Residue replacements in a nanobody against a Herbaspirillum DUF3304 protein

The starting design was a nanobody set against a DUF3304 domain-containing protein from Herbaspirillum, with all three CDRs and part of its framework at the interface. The target sequence may cover just one domain. Every structure and outcome here was computed, and none was measured.

Target: MEYIIKMSGKSLLHMLLLSLLIMLGGCEEKEAPELGMELVGYNHTAFGISDFDVTVIPGKRAAGGYIAAGQGGGGYICCISVPKNWRAGLMANVNVRTVNGAGEPVERSWSVPVPQYTSEQAGHLSVHFLRDGQVKVFATNLALWHPDYPLKGPEAELKPGSN

Starting nanobody: QVQLQESGGGLVQAGGSLRLTCALSERNFRIFHLGWFRQPPGKEREFVASLLVSRGFTHYTDSVKGRFTISRDNAENTLYLQMNSLKTEDTAVYYCAAEVFPRGSSSQLYIYWGQGTQVTVSS

Predicted complex (target, then binder):
């Protein structure tokens, strides 16, 4: 801060060059290697989800609450952290507490890929608990109602137990 | 409970402009997404535009890109759709929608719809 102001007579040239680079090349955000975003759950199964949690960056777990069968929810969750720059092999760890058909508590865990995103496309993290027992996650700025939403076709419908 | 009320529809000639307004009646919700949809005569309701409120991201169906602009006035709790260069194919009932999380103990995501406003574009 104050040391930059007290620099030698070359400070004007450095400031001019920095300004020119910003004007010519645009600004790259260097301050945060991570994006913090909302976490939302979508329960495509026939059973309520009592709670869930997601971790993308180790040590940065985000937790959501109840999601009724066939519904979106988990409460307003801010925030889950993901890398600002996506890279191949990025995984999400997802844990859930739910009940089975007999009403008994069940815990399940997944490690699933996070499909490629750009920082401009990553508005929130969506977690989908699918009818066949799979989990998919997306970093997207799209609502479920958007025709380009990454999950498509019959598996995208929020209908419990339809097969 | 959120109530949505559209206004600003009407009859306009092709090439004209309209601005649709959607007033949201309740503030005891955290708004996740806002959207505009339309139902052309004899067709299913289709997506037009959306806004991710927390980040300000907007999206448009291809047929309206460059002509329509979705925007929000947070102070007035109001959503807008500016429609320019209107075509006869834009004739539809236009609906606003909100995806919200209620404040308090409920964790459920809700979707509320407006009643619709007619837009008719004549040649």
């Amino acid at each position: 801060m104050e040391y930059i102001i007290k620099m030698s007579g070359k400070s004007l040239l450095h400031m001019l060059l920095l300004s020119l680079l910003i004007m010519l090349g645009g600004c790259e955000e260097k301050e945060a290697p991570e994006l913090g975003m909302e976490l939302v759950g979508y329960n495509h199964t026939a059973f309520g989800i009592s709670d869930f949690d997601v971790t993308v960056i180790p040590g940065k777990r985000a937790a959501g609450g109840y999601i009724a069968a066939g519904q979106g929810g988990g409460g307003y969750i801010c925030c889950i952290s993901v890398p600002k720059n996506w890279r191949a092999g990025l995984m999400a760890n997802v844990n859930v507490r739910t009940v089975n058909g007999a009403g008994e508590p069940v815990e399940r865990s997944w490690s699933v890929p996070v499909p490629q995103y750009t920082s401009e496309q990553a508005g929130h993290l969506s977690v989908h608990f699918l009818r066949d027992g799979q989990v998919k996650v997306f970093a997207t700025n799209l609502a479920l109602w958007h025709p380009d939403y990454p999950l498509k076709g019959p598996e995208a419908e929020l209908k419990p137990g339809s097969n | 409970q959120v109530q949505l009320q559209e206004s600003g529809g009407g009859l306009v000639q092709a090439g004209g402009s309209l601005r649709l307004t959607c007033a949201l009646s309740e503030r005891n919700f955290r708004i996740f997404h806002l959207g505009w949809f339309r139902q052309p005569p004899g067709k299913e309701r289709e997506f037009v535009a959306s806004l991710l409120v927390s980040r300000g991201f907007t999206h448009y169906t291809d047929s309206v890109k460059g002509r329509f602009t979705i925007s929000r006035d947070n102070a007035e709790n109001t959503l807008y759709l500016q429609m320019n260069s209107l075509k006869t194919e834009d004739t539809a009932v236009y609906y606003c929608a909100a995806e919200v999380f209620p404040r308090g103990s409920s964790s459920q995501l809700y979707i509320y719809w407006g009643q619709g406003t007619q837009v008719t574009v004549s040649s």

Numbering is sequential along each chain, without an antibody scheme. CDR1 and CDR2 lay around the target's Gly123, His124 and Asn141. CDR3 followed the target's glycine-rich stretch from Gly72 to Gly75, while framework Phe37 and Phe47 met the target loop from Trp145 to Pro147. Each design was built on and compared with the best so far, called the reference. Replaced residues always belong to the binder.

The first replacement was Arg55 to Phe in CDR2, where the arginine hydrogen-bonded to the backbone of target Ala122. Predicted affinity fell. Phenylalanine lay against target Glu38 and Gly123, but its ring cannot donate a hydrogen bond, which probably suited this polar spot poorly.

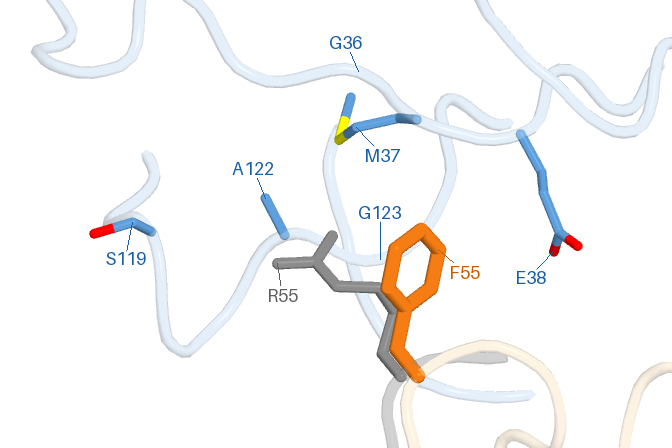
Arg55 to Phe near target Glu38, Ala122 and Gly123, with the old side chain gray, the new one orange and target residues blue. In every panel, a dashed line is a polar contact in that particular model; the text counts only contacts that most of the models share.

Ser107 to Leu changed a CDR3 residue that hydrogen-bonded to the backbone of target Tyr66 and paired main chain to main chain with target Gly74 and Gly75. It was predicted to be harmless, and was not kept. Leucine preserved the pairing and rested on target Gly65 and Tyr66, perhaps offsetting the lost hydroxyl bond.

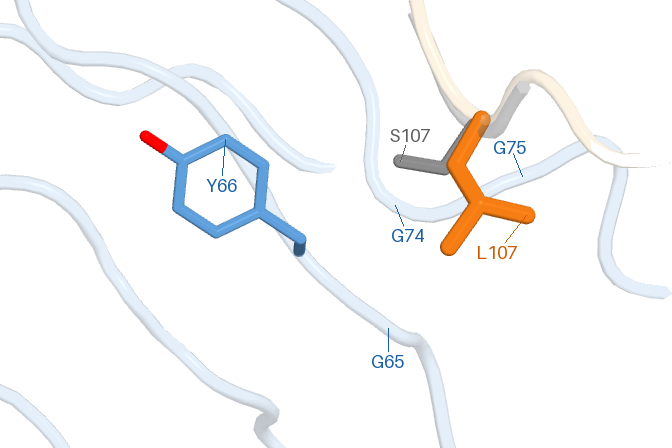
Ser107 to Leu beside target Gly65, Tyr66, Gly74 and Gly75.

In CDR2, Phe57 to Tyr added a hydroxyl to a ring lying on target Glu120, Gly123 and Asn141. Predicted affinity held level, so the reference stayed. The ring kept its partners and the hydroxyl found none, while binder Arg55 and His59 lost bonds to the target backbone at no evident cost.

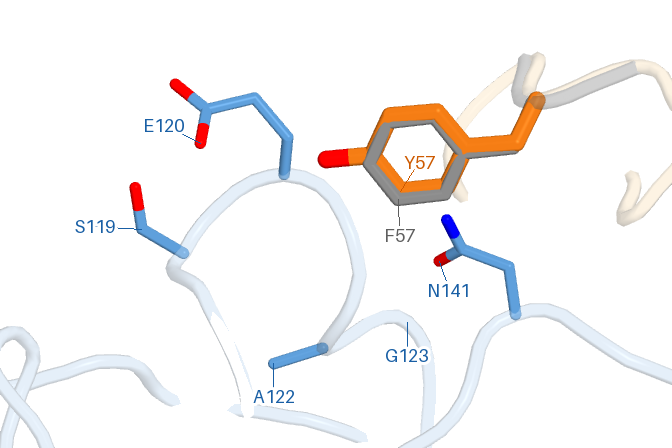
Phe57 to Tyr with target Glu120, Gly123 and Asn141.

Leu109 to Tyr altered a CDR3 residue that nestled against target Tyr42 and paired with the backbone of target Gly72. This was predicted to be harmful. Tyrosine reached target Leu144 and Leu158 and bonded to target Gln71, but the Gly72 pairing disappeared, as did binder Ser54's bond to target Glu38. The bulkier ring may have shifted the loop.

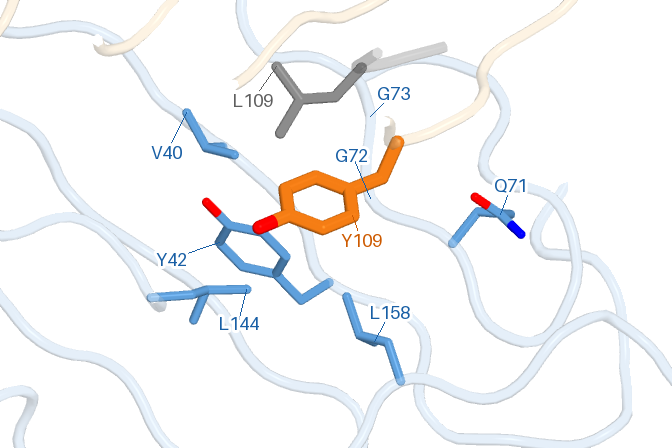
Leu109 to Tyr among target Tyr42, Gln71, Gly72, Leu144 and Leu158.

Next door, Gln108 to Tyr replaced a residue that only brushed target Ala68 and Gln71 through Gly73. Predicted affinity was lower. The ring settled on target Tyr66, and binder Ser107 lost its bonds to target Tyr66 and Gly75, suggesting that the new packing came at the neighbor's expense.

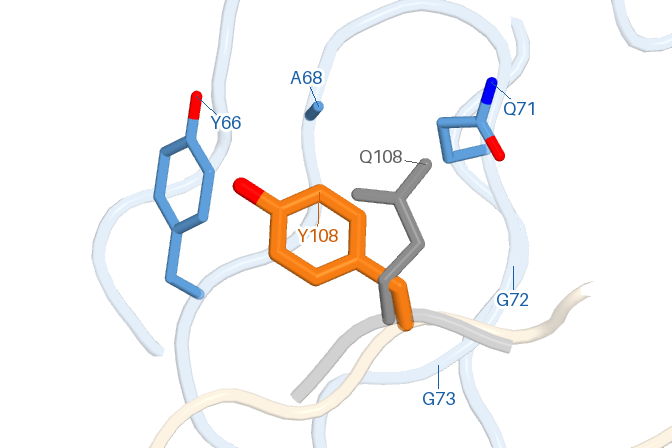
Gln108 to Tyr near target Tyr66, Ala68 and Gln71.

One design combined Phe32 to Asp and Leu34 to Ile in CDR1 with Phe101 to Leu and Ser107 to Arg in CDR3. Phe32 had covered target Val40 and His124, Leu34 grazed target Trp145, Phe101 lay on target Val40, Gly73, Gly75 and Tyr76, and Ser107 held the glycine-rich stretch. Predicted affinity fell sharply. No reliable binding pose emerged. Stripping the aromatic cover from target Val40 is a plausible cause, though no single replacement could be blamed.

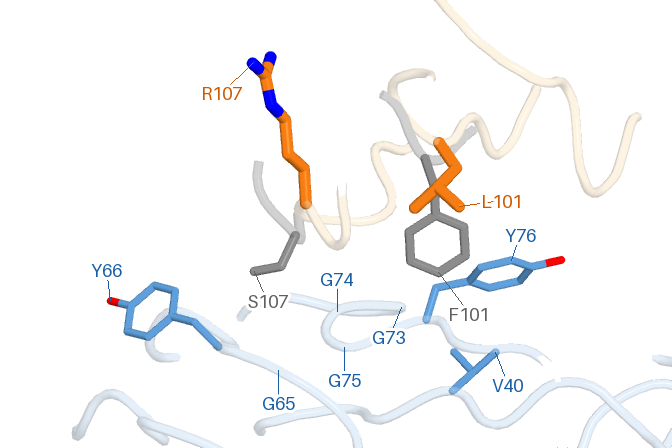
Ser107 to Arg and Phe101 to Leu with target Val40, Tyr66, Gly75 and Tyr76.

Gly35 to Glu put a side chain on a CDR1 position at the fringe of target Trp145. Predicted affinity was far lower. Glutamate scarcely reached target Ala143, and binder His33 and Ala97 both came off the tryptophan. A charged group probably crowded the space that ring needed.

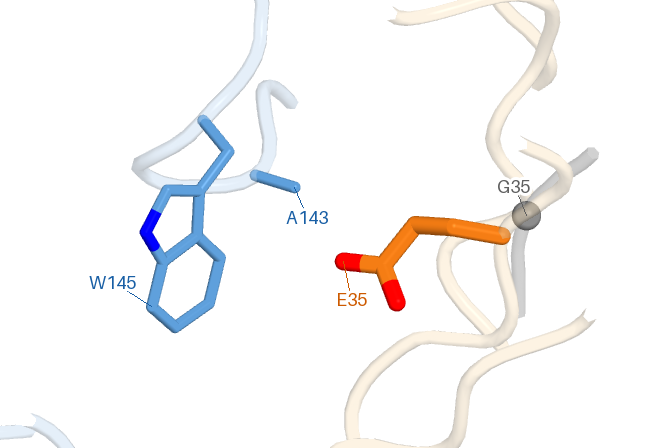
Gly35 to Glu beside target Ala143 and Trp145.

Glu99 to Gln removed the charge from a CDR3 side chain resting on target Trp145. Predicted affinity rose, and this design became the reference. Glutamine kept the contact, and binder Phe47 joined it on the tryptophan while Ile111 moved off. A neutral amide is likely cheaper to bury beside an aromatic ring than a carboxylate.

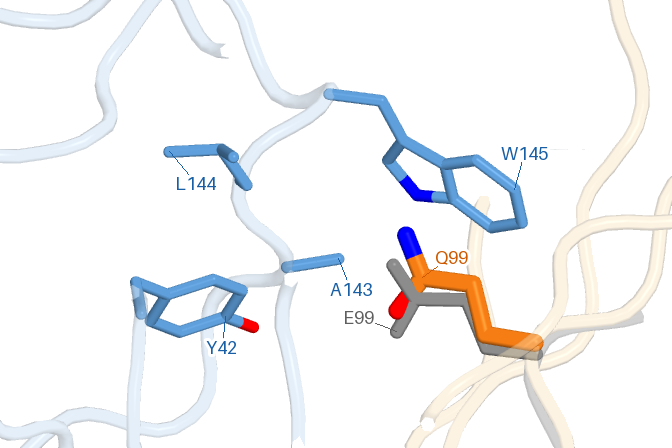
Glu99 to Gln with target Tyr42 and Trp145.

Ile111 to Gly deleted a CDR3 side chain that now leaned on target Ser162. It was predicted to be harmless, leaving the reference in place. Glycine made no lasting contact and some packing elsewhere loosened, so the isoleucine seemed to contribute little.

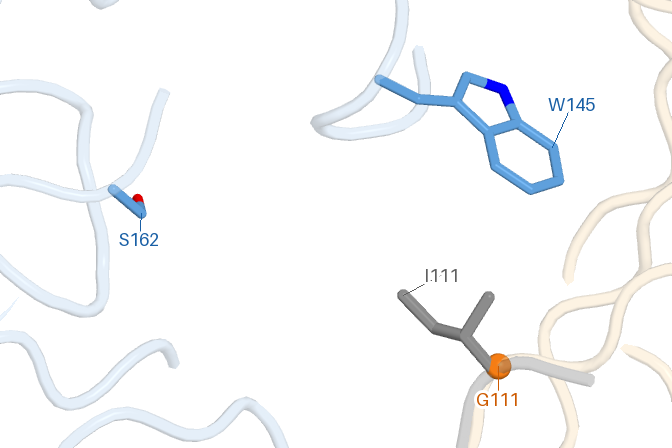
Ile111 to Gly near target Trp145 and Ser162.

Back in CDR2, Leu52 to Tyr enlarged a residue seated on target Gly123, His124 and Asn141. The replacement was predicted to be helpful and entered the reference. Tyrosine kept those partners and added hydrogen bonds to target Glu38 and the Gly123 backbone. A ring with a polar tip apparently suited a surface offering both packing and acceptors.

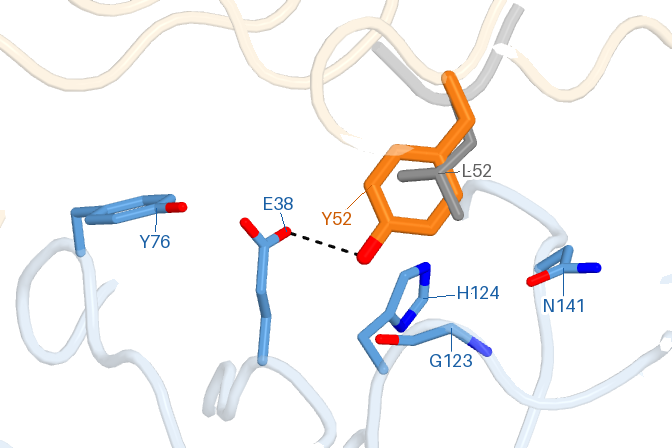
Leu52 to Tyr among target Glu38, Gly123, His124 and Asn141.

His33 to Leu changed a CDR1 residue that hydrogen-bonded to target His124 and touched target Ala143 and Trp145. Predicted affinity fell steeply. The complex could not be modelled with confidence. Leucine offers neither the hydrogen bond nor the flat ring, and either may have helped seat the nanobody.

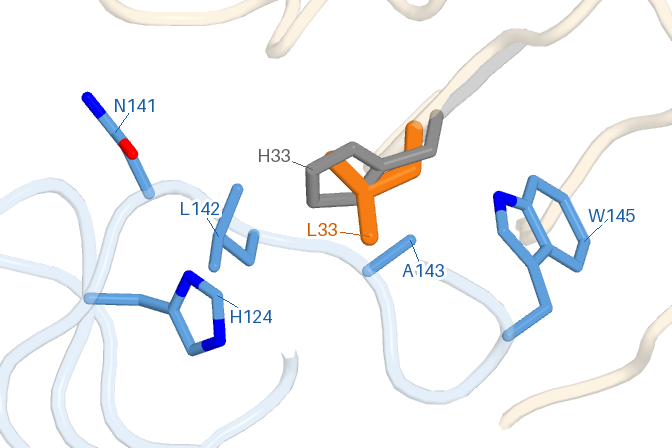
His33 to Leu with target His124, Ala143 and Trp145.

Ser107 to Leu was tried on the updated reference, where serine still bonded to target Tyr66, Gly74 and Gly75. Predicted affinity was about the same, and serine stayed. Leucine packed as before, while binder Gln108 gained bonds to the backbone of target Tyr66 and Ala68, possibly compensating for the hydroxyl.

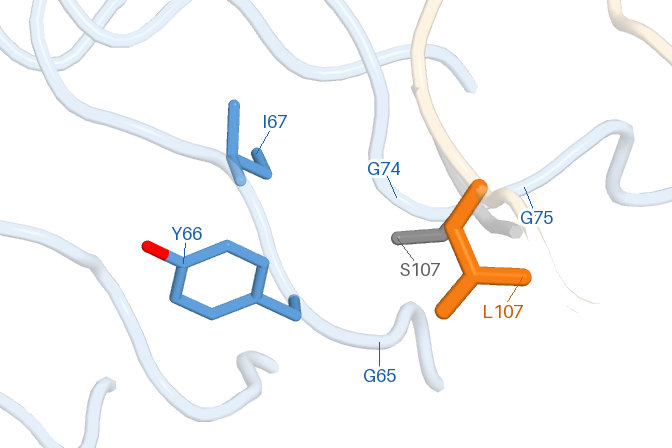
Ser107 to Leu against target Gly65, Tyr66, Gly74 and Gly75.

Another design joined Phe57 to Asp, Ala97 to Val, Ser107 to Leu and Ile111 to Ala. Phe57 had rested on target Asn141, CDR3's Ala97 touched target Trp145, Ser107 held its usual bonds, and Ile111 skimmed the tryptophan. Predicted affinity was higher, and all four passed into the reference. Asp57 hydrogen-bonded to target Asn141, Val97 stayed on the tryptophan, Leu107 packed as earlier, and Ala111 had no steady partner. Binder Ser50 also reached the tryptophan. Since Leu107 alone had been neutral, the new polar bond or the fuller valine may have mattered, but neither was tested alone.

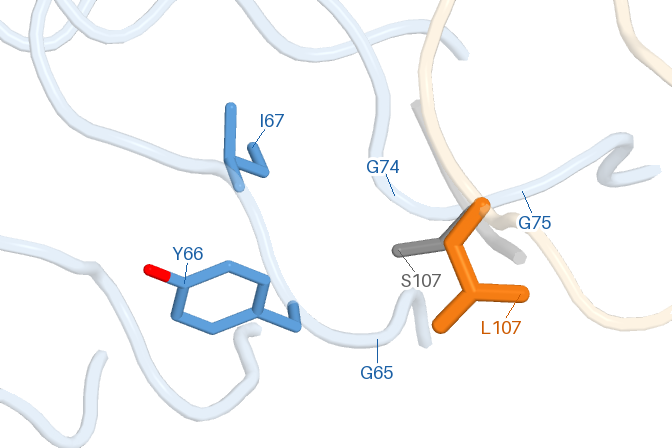
Ser107 to Leu, one of this design's replacements, with target Gly65, Tyr66, Gly74 and Gly75.

Gln99 to Leu replaced an amide that by now hydrogen-bonded to target Tyr42 as well as touching target Trp145. Predicted affinity was essentially unchanged, so glutamine remained. Leucine gave up the bond but kept the packing, supporting the idea that the earlier gain here came from removing charge.

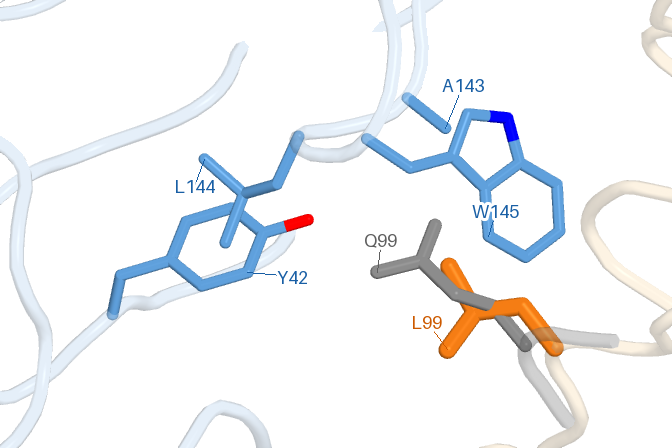
Gln99 to Leu beside target Tyr42 and Trp145.

Arg30 to Leu, His33 to Leu, Ser50 to Ala and Leu109 to Tyr came together. CDR1's Arg30 had lain on target Tyr76, His33 bonded to target His124, CDR2's Ser50 touched target Trp145, and Leu109 held target Tyr42 and Gly72. The set was predicted to be very harmful. It yielded no dependable pose. Leu33 and Tyr109 had each been unfavorable alone and could account for this, leaving the others' effects unknown.

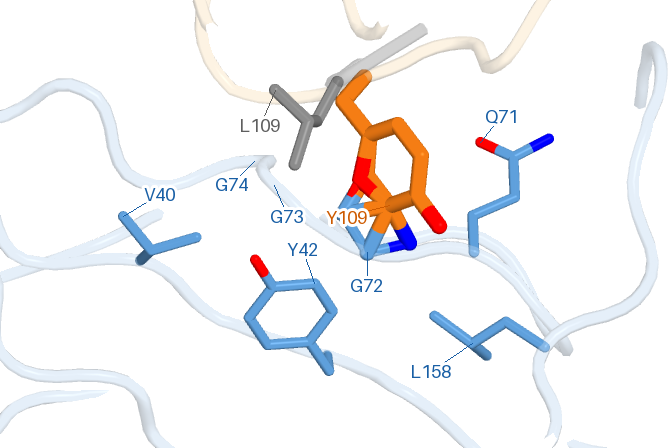
Leu109 to Tyr, one of this design's replacements, near target Tyr42, Gly72 and Leu158.

A further design carried Arg30 to His, Ser50 to Thr, Gln108 to Met and Leu109 to Lys. The old residues had touched, respectively, target Tyr76, Trp145, Gln71, and Tyr42 with Gly72. Predicted affinity fell. His30 added a bond to target Glu38, while Thr50 only grazed the tryptophan. Met108 took over Leu109's contacts, Lys109 had no stable partner, and binder Leu107 lost its pairing with target Gly74. CDR3 seemed to have slipped by one residue, perhaps to keep lysine exposed, though the replacements' effects could not be separated.

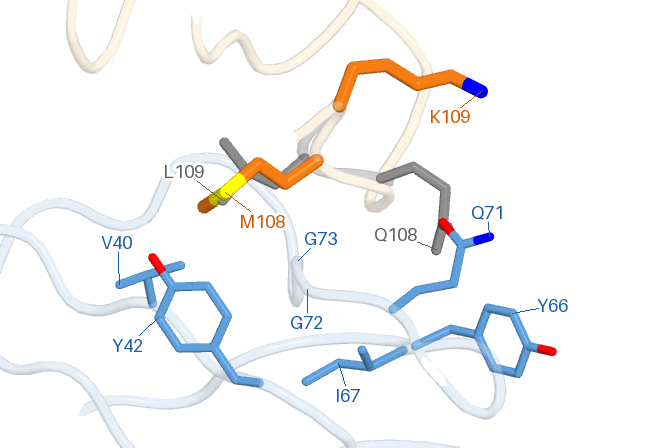
Gln108 to Met and Leu109 to Lys with target Tyr42, Gln71 and Gly72.

The best design overall carried Leu52 to Tyr, Phe57 to Asp, Ala97 to Val, Glu99 to Gln, Ser107 to Leu and Ile111 to Ala. Its predicted affinity was far higher than the starting design's, and its interface was modelled confidently.

Final nanobody: QVQLQESGGGLVQAGGSLRLTCALSERNFRIFHLGWFRQPPGKEREFVASLYVSRGDTHYTDSVKGRFTISRDNAENTLYLQMNSLKTEDTAVYYCVAQVFPRGSSLQLYAYWGQGTQVTVSS

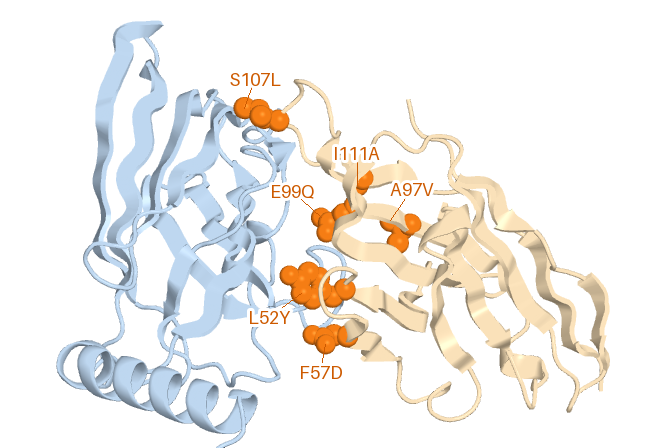
The whole final complex, with the target pale blue, the binder pale orange and side chains that differ from the start as orange spheres.

Against this target, the predictions favored uncharged surroundings for target Trp145, formed by binder Phe37, Phe47, Ser50, Val97 and Gln or Leu at 99, with Gly35 leaving room. Around target Glu38, Gly123, His124 and Asn141, they favored side chains able to hydrogen-bond, notably binder His33, Tyr52 and Arg55, with Asp57 supported only in combination. Along the target's glycine-rich stretch, they favored intact backbone pairing through binder Leu109 and Ser or Leu at 107. Binder Phe32 and Phe101 covered target Val40 in the best model, while position 111 needed little side chain. The choices to avoid, by these predictions, were glutamate beside the tryptophan, purely hydrophobic replacements at 33 or 55, and tyrosine at 108 or 109.